# A helical minibinder against a bacterial PC4 domain protein

An arginine projects from a strand of the target, a bacterial transcriptional coactivator p15 (PC4) C-terminal domain-containing protein, and meets two aspartates of an 83-residue minibinder. From there the site runs across a sheet, over a strand edge and along a helix. The binder covers it with its second and third helices.

Target sequence: MDSFKRNATEEVRATLRTYRGRQYMDLRIYYLDDAGEYKPTKKGINLSVELLGELTRVVGNLAKAVEAEQAAAAAGPAAEGGGPPAAK

Starting binder sequence: SRERRRLERRARRLYRRLRRDISRRAREAGPRGERVAPALHDMARVIFRYQLKQGPEAAINALLFLGDLFADIFEKAAELERQ

Structure prediction before any mutation:
Amino acid sequence: MDSFKRNATEEVRATLRTYRGRQYMDLRIYYLDDAGEYKPTKKGINLSVELLGELTRVVGNLAKAVEAEQAAAAAGPAAEGGGPPAAK
Amino acid sequence: SRERRRLERRARRLYRRLRRDISRRAREAGPRGERVAPALHDMARVIFRYQLKQGPEAAINALLFLGDLFADIFEKAAELERQ
């Protein structure tokens, strides 16, 4: 199992399960209840392990878009964006 | 069954809403939001297609998850635009 924090009270958990001889990954939001225990929500997905390649590709494309935007911001407006903004 | 068909229609309505929300939030979040929107549309399409084959309940729950995830992504993009 692996997880990452979404915010102070929620986390996304990745759990590997086997059902009827097939492996599935469950990605799901868990919330911290009043007793201090994380409980699953209905918000989640179950993926066969065979589809992890497509998910990785789509997430990778998102990461590349973010990296390109950060590189463009650093290269283009670096002098303007590097210092404190003027009045706003 | 009739119930399955009803849930499938709800899933498709929710998917269309998610796609509209991606486009709207991208415009609101500025250049970074517009940059990531194609990847979010792709992710929504791939996940919805697969999850609907598993069943309409799975598709609905997946779309709710993506809605929260995408909202976080656009909020971060908007935050970076303000810096």

All structures and outcomes here are computed by a predictive model, not measured. Each swap is made in the binder, on the running best, which is at first the starting design.

## The strand edge and its surroundings

Trial 1 makes Asn61Gln in helix 3, where the asparagine rests against the target's loop residue Lys42. With this swap in place, predicted binding is weaker than for the running best. The variant has no reliable modelled pose, so contacts cannot explain the cost of the extra methylene.

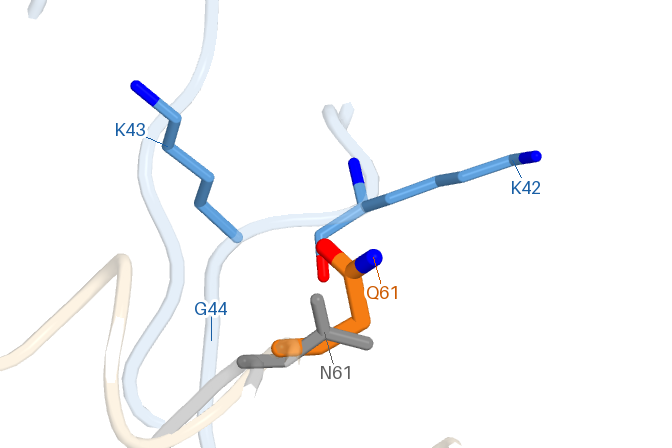
Asn61Gln beside target Lys42, Lys43 and Gly44, with the old side chain gray, the new one orange and target residues blue. The close-ups each come from a single predicted structure, whose polar contacts are dashed; the discussion ignores those that don't recur across predictions.

Trial 2, Leu64Trp, enlarges a helix 3 residue lying against target Lys43. Introducing tryptophan leaves predicted affinity about the same. The indole meets the same lysine, and its extra surface apparently adds little.

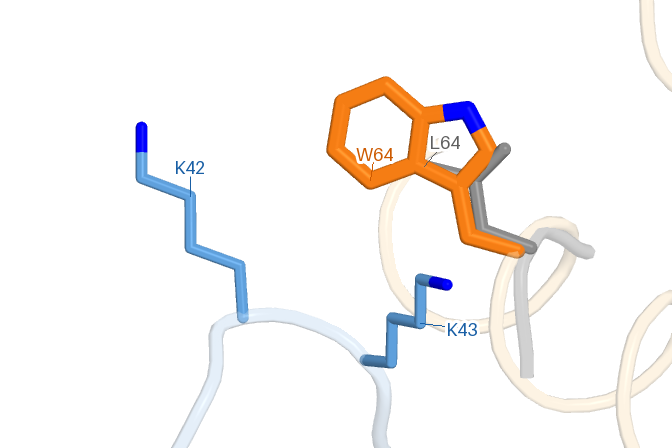
Leu64Trp with target Lys42 and Lys43.

Trial 3, Ala62Ile, replaces a helix 3 alanine touching target Ile45. On this prediction, binding would be far weaker. No dependable pose emerges, but a branched side chain may be too bulky so near the target strand.

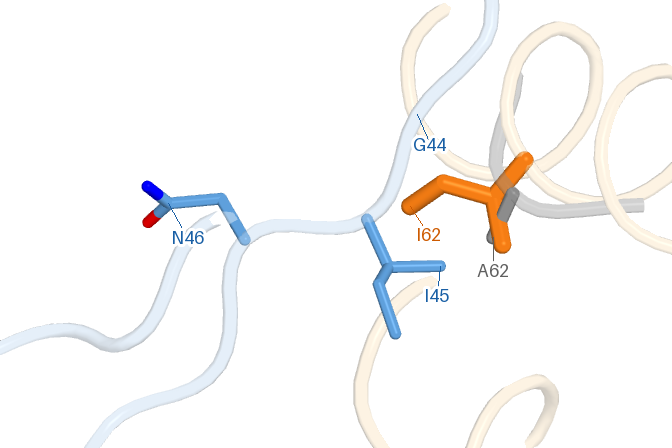
Ala62Ile with target Gly44, Ile45 and Asn46.

Trial 4 puts Ala39Leu in helix 2, where alanine only grazes the target's Asn61. The prediction places it level with the running best. Leucine reaches target Asn61 and Leu62 without evident benefit, so alanine stays.

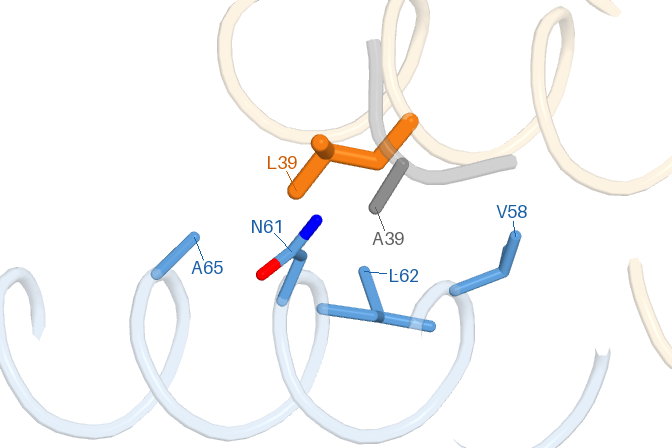
Ala39Leu with target Val58, Asn61, Leu62 and Ala65.

Trial 5, Asp72Gln, neutralizes a helix 3 aspartate that forms a salt bridge with the target's strand arginine, Arg6. With glutamine in place, modelled binding is weaker. The pose is uncertain, though losing the charge pair is a plausible cause.

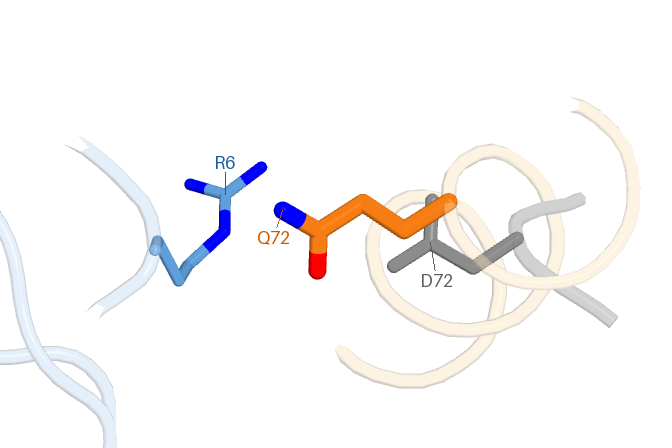
Asp72Gln with target Arg6.

Trial 6 makes Gln51Tyr in helix 2. The glutamine lies against target Ile45 and hydrogen-bonds to the backbone of target Asn46. Introducing tyrosine sharply lowers predicted affinity. The variant cannot be placed with confidence; a rigid ring probably cannot reproduce the amide's bond to the strand edge. The starting design remains the running best.

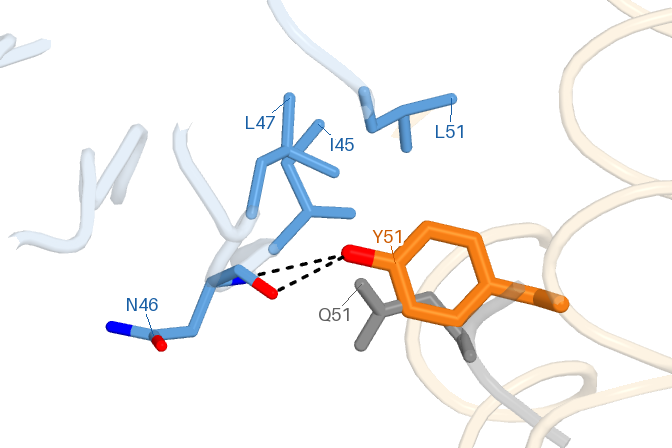
Gln51Tyr with target Ile45, Asn46, Leu47 and Leu51.

## The nonpolar middle of the interface

Trial 7, Tyr50Leu, changes the neighbouring helix 2 residue, whose ring leans on target Leu51. On this prediction, binding would be far stronger, and the swap is carried forward. Leucine keeps that contact and adds target Glu54, while binder Gln54 gains a hydrogen bond to the backbone of target Asn46. The smaller side chain may let helix 2 settle closer to the strand edge.

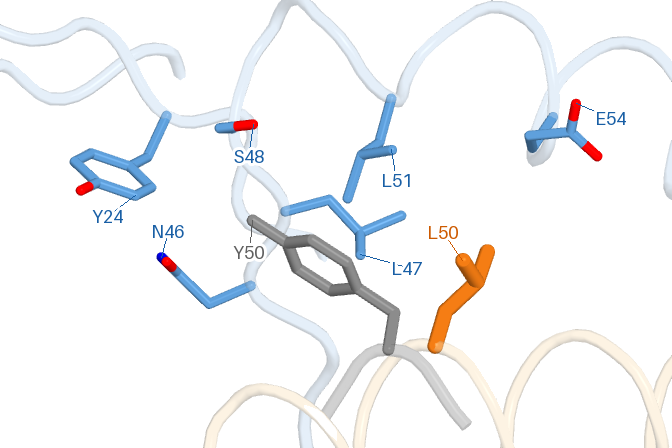
Tyr50Leu with target Asn46, Leu51 and Glu54.

Trial 8, Leu66Pro, alters a helix 3 leucine that only brushes target Ile45. The computed result falls far below the running best. Proline makes no lasting target contact, and although helix 2 gains contacts, binder Asp68 loses its packing against target Ile29 and its salt bridge to target Lys43. Lacking a backbone NH, proline probably distorts the helix that positions this aspartate.

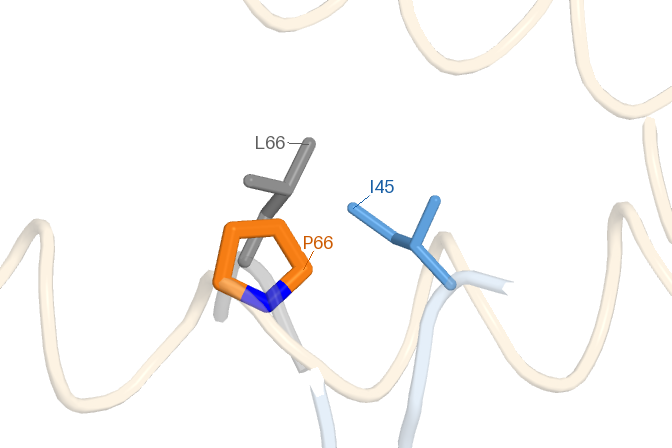
Leu66Pro with target Ile45.

Trial 9, Leu40Ala, trims a helix 2 side chain that sits against target Leu62. With alanine in place, predicted binding is stronger, and this becomes the running best. Alanine scarcely reaches that leucine, but binder Val36 now meets target Ala65 and Val66, and binder Arg32 pairs with target Glu80. Removing bulk seems to let the helices fit together better elsewhere.

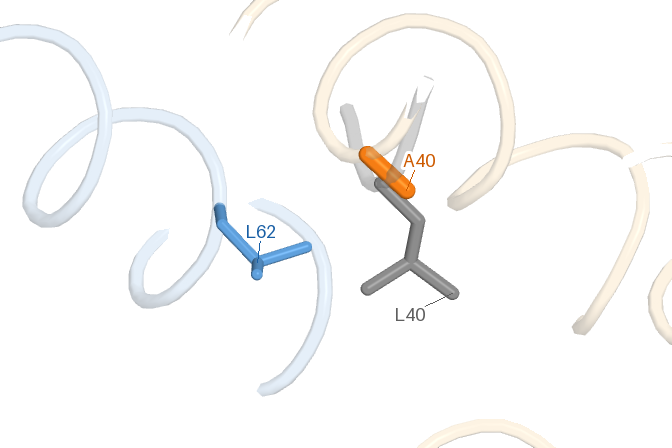
Leu40Ala with target Leu62.

Trial 10, Ala62Ser, returns to a helix 3 alanine whose backbone now hydrogen-bonds to that of target Gly44. Introducing serine keeps the expected affinity, and alanine is retained. The backbone bond survives, and binder Ile73 picks up target Val66. Set beside the isoleucine result, this suggests that the position needs a small residue.

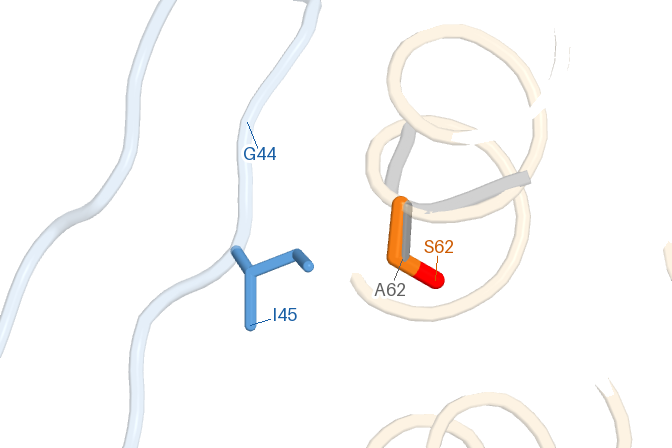
Ala62Ser with target Gly44 and Ile45.

Trial 11, Phe70Asn, removes a helix 3 ring that contacts target Leu62. On this prediction, binding would be little different, so phenylalanine stays. Asparagine has no stable target partner, but new contacts elsewhere, including binder Met43 against that same leucine, may compensate.

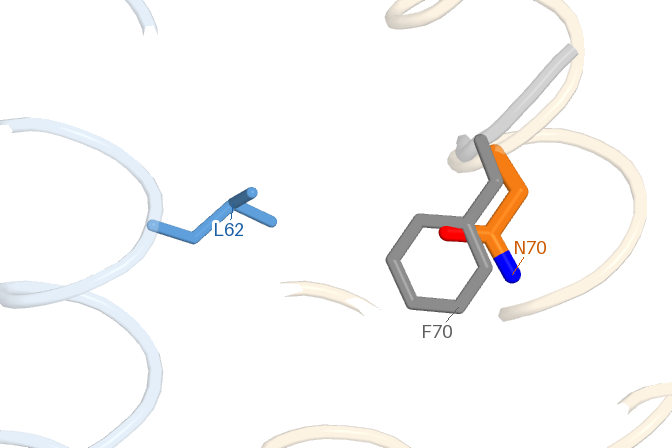
Phe70Asn with target Leu62.

## The target's Arg6 and the far end of its helix

Trial 12, Asp72Trp, again replaces the aspartate paired with target Arg6. The prediction ranks it below the running best. Tryptophan lies against the arginine but forms no salt bridge, and added packing elsewhere does not make up the difference. Both neutral replacements fare worse, which points to the charge as the useful feature.

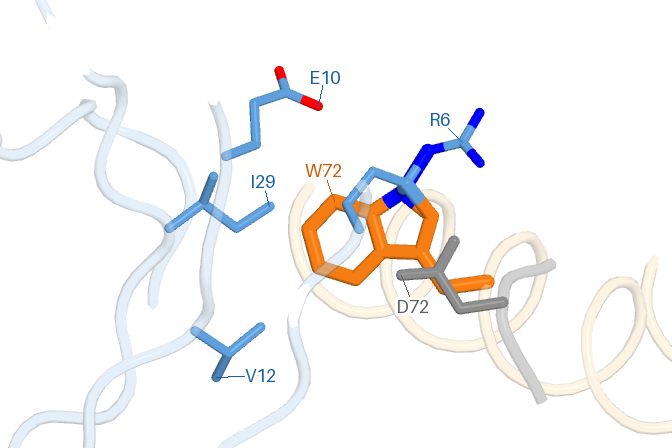
Asp72Trp with target Arg6, Glu10, Val12 and Ile29.

Trial 13 makes Leu80Phe near the end of helix 3, against target Gln70 and Ala73. With phenylalanine in place, computed binding is weaker. The ring keeps both partners, but binder Arg32 loses its salt bridge to target Glu80, perhaps because the added bulk disturbs this end of the site.

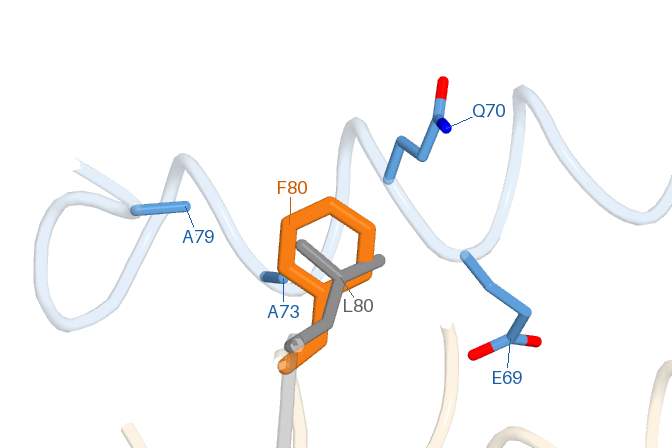
Leu80Phe with target Glu69, Gln70, Ala73 and Ala79.

Trial 14, Ser23Asp, lies in helix 1, where serine has no persistent contact with the target. Introducing aspartate leaves predicted affinity essentially unchanged. It too stays clear of the target, which likely explains the indifference, and it is not kept.

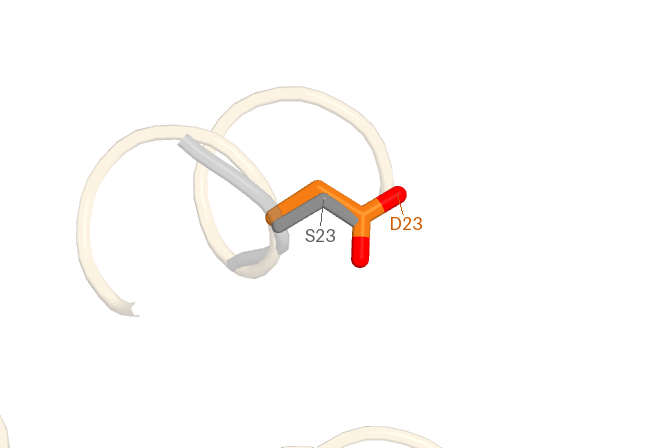
Ser23Asp, with no target residue near enough to draw.

Trial 15 makes Arg32Lys in helix 2. The arginine lies along target Glu69, Ala72 and Ala73 and forms salt bridges with target Glu69 and Glu80. On this prediction, lysine would bind about equally well, and arginine stays. Lysine engages only target Glu69, through packing, a salt bridge and a hydrogen bond to its backbone, which appears to suffice.

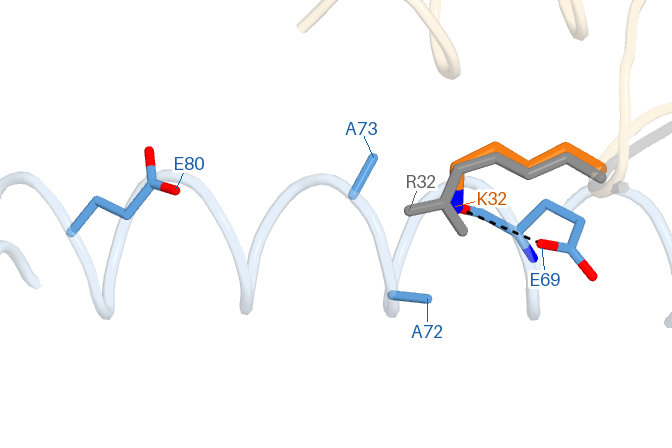
Arg32Lys with target Glu69, Ala72, Ala73 and Glu80.

Trial 16, Leu80Asn, puts a polar residue where leucine meets target Gln70 and Ala73. The model places it below the running best. Asparagine only skims the glutamine, and the bridge from binder Arg32 to target Glu80 is again lost. Together with phenylalanine, this suggests a preference for a medium-sized aliphatic side chain.

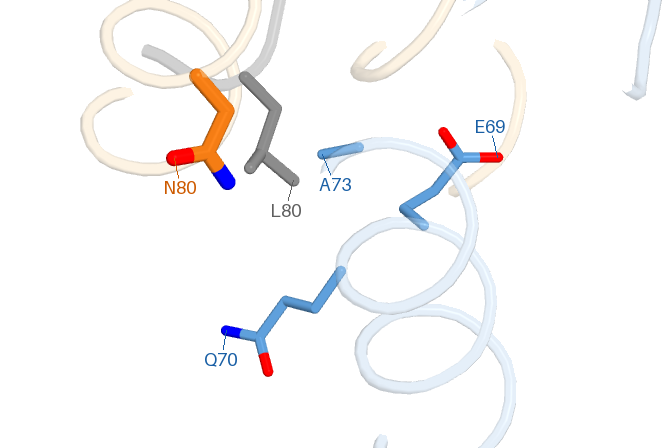
Leu80Asn with target Glu69, Gln70 and Ala73.

Trial 17, Arg32Asn, shortens and neutralizes the residue that bridges target Glu69 and Glu80. With asparagine in place, binding is predicted to be weaker. It still touches target Glu69 but forms neither salt bridge. Since lysine is tolerated, reach and positive charge probably matter more than the guanidinium group itself.

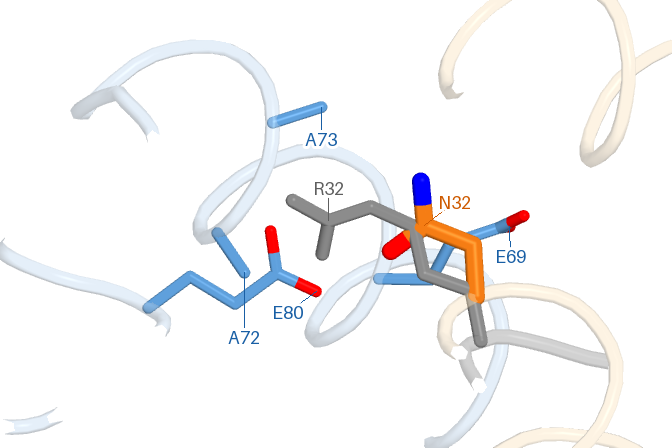
Arg32Asn with target Glu69, Ala72, Ala73 and Glu80.

## The sheet face and the charged rim

Trial 18, Leu69Met, changes a helix 3 leucine that has no consistent target contact. Introducing methionine raises predicted affinity, and the swap is carried forward. It nestles against target Arg6, Val12 and Ile29, while the backbone of binder Asp68 gains a hydrogen bond to that arginine. The flexible, unbranched chain probably reaches a patch of sheet that leucine cannot.

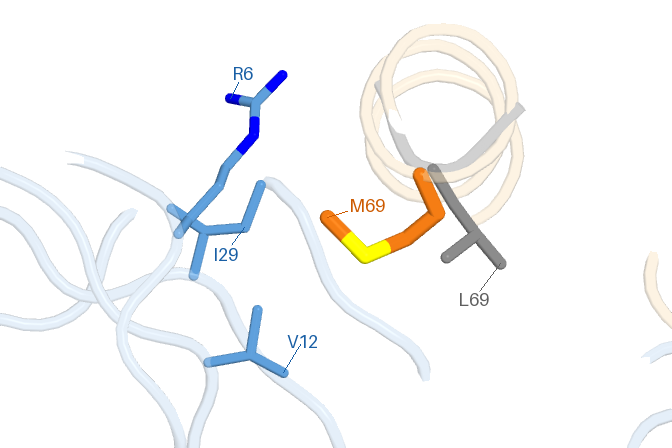
Leu69Met with target Arg6, Val12 and Ile29.

Trial 19, Asp42Glu, lengthens a helix 2 acid paired with target Arg57. The prediction puts it level with the running best, and aspartate stays. Glutamate keeps the salt bridge, presumably because the flexible arginine accommodates either length.

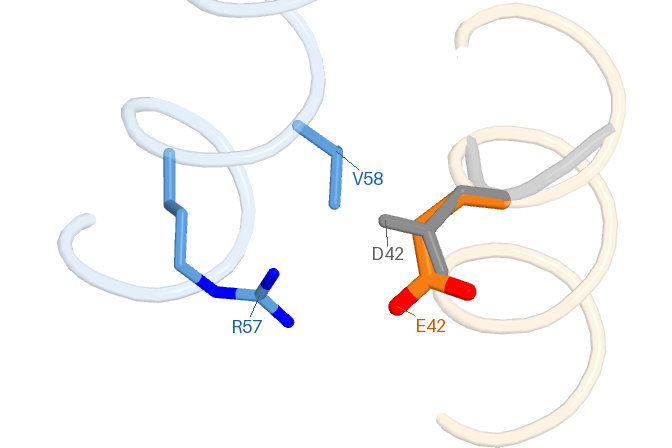
Asp42Glu with target Arg57 and Val58.

## The interface as a whole

The best design overall carries Leu40Ala, Tyr50Leu and Leu69Met. It has a confidently modelled interface and is predicted to bind far better than the starting design.

Final binder sequence: SRERRRLERRARRLYRRLRRDISRRAREAGPRGERVAPAAHDMARVIFRLQLKQGPEAAINALLFLGDMFADIFEKAAELERQ

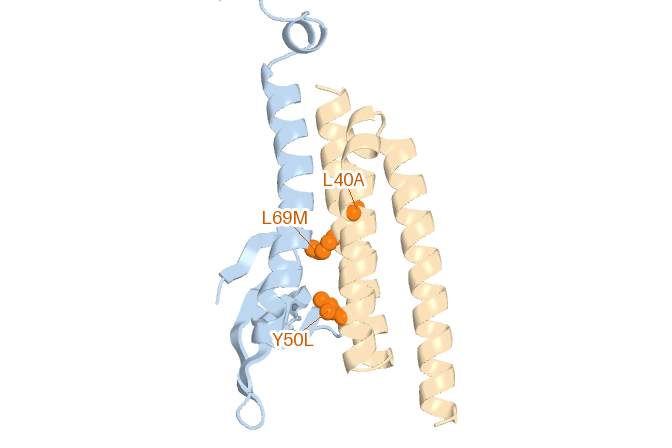
The final complex, with the target pale blue, the binder pale orange and the side chains that differ from the start as orange spheres.

On the target's sheet, the predictions favor nonpolar side chains flanked by acids. Binder Phe65 and Met69 cover target Val12 and Ile29, while binder Asp68 and Asp72 pair with target Arg6; Phe65 and Asp68 are judged from modelled contacts alone. At the strand edge they favor a small residue at binder position 62, and the amides of binder Gln51 and Gln54 bond to the target backbone.

Along the target's helix, they favor fit over bulk: leucine at binder positions 50 and 80, alanine at 40, and a long, positively charged side chain at 32 to meet target Glu69. The binder changes they disfavor are aromatic rings at 50, 51 and 80, a longer amide at 61, branched bulk at 62, proline at 66, asparagine at 32 or 80, and loss of the negative charge at 72.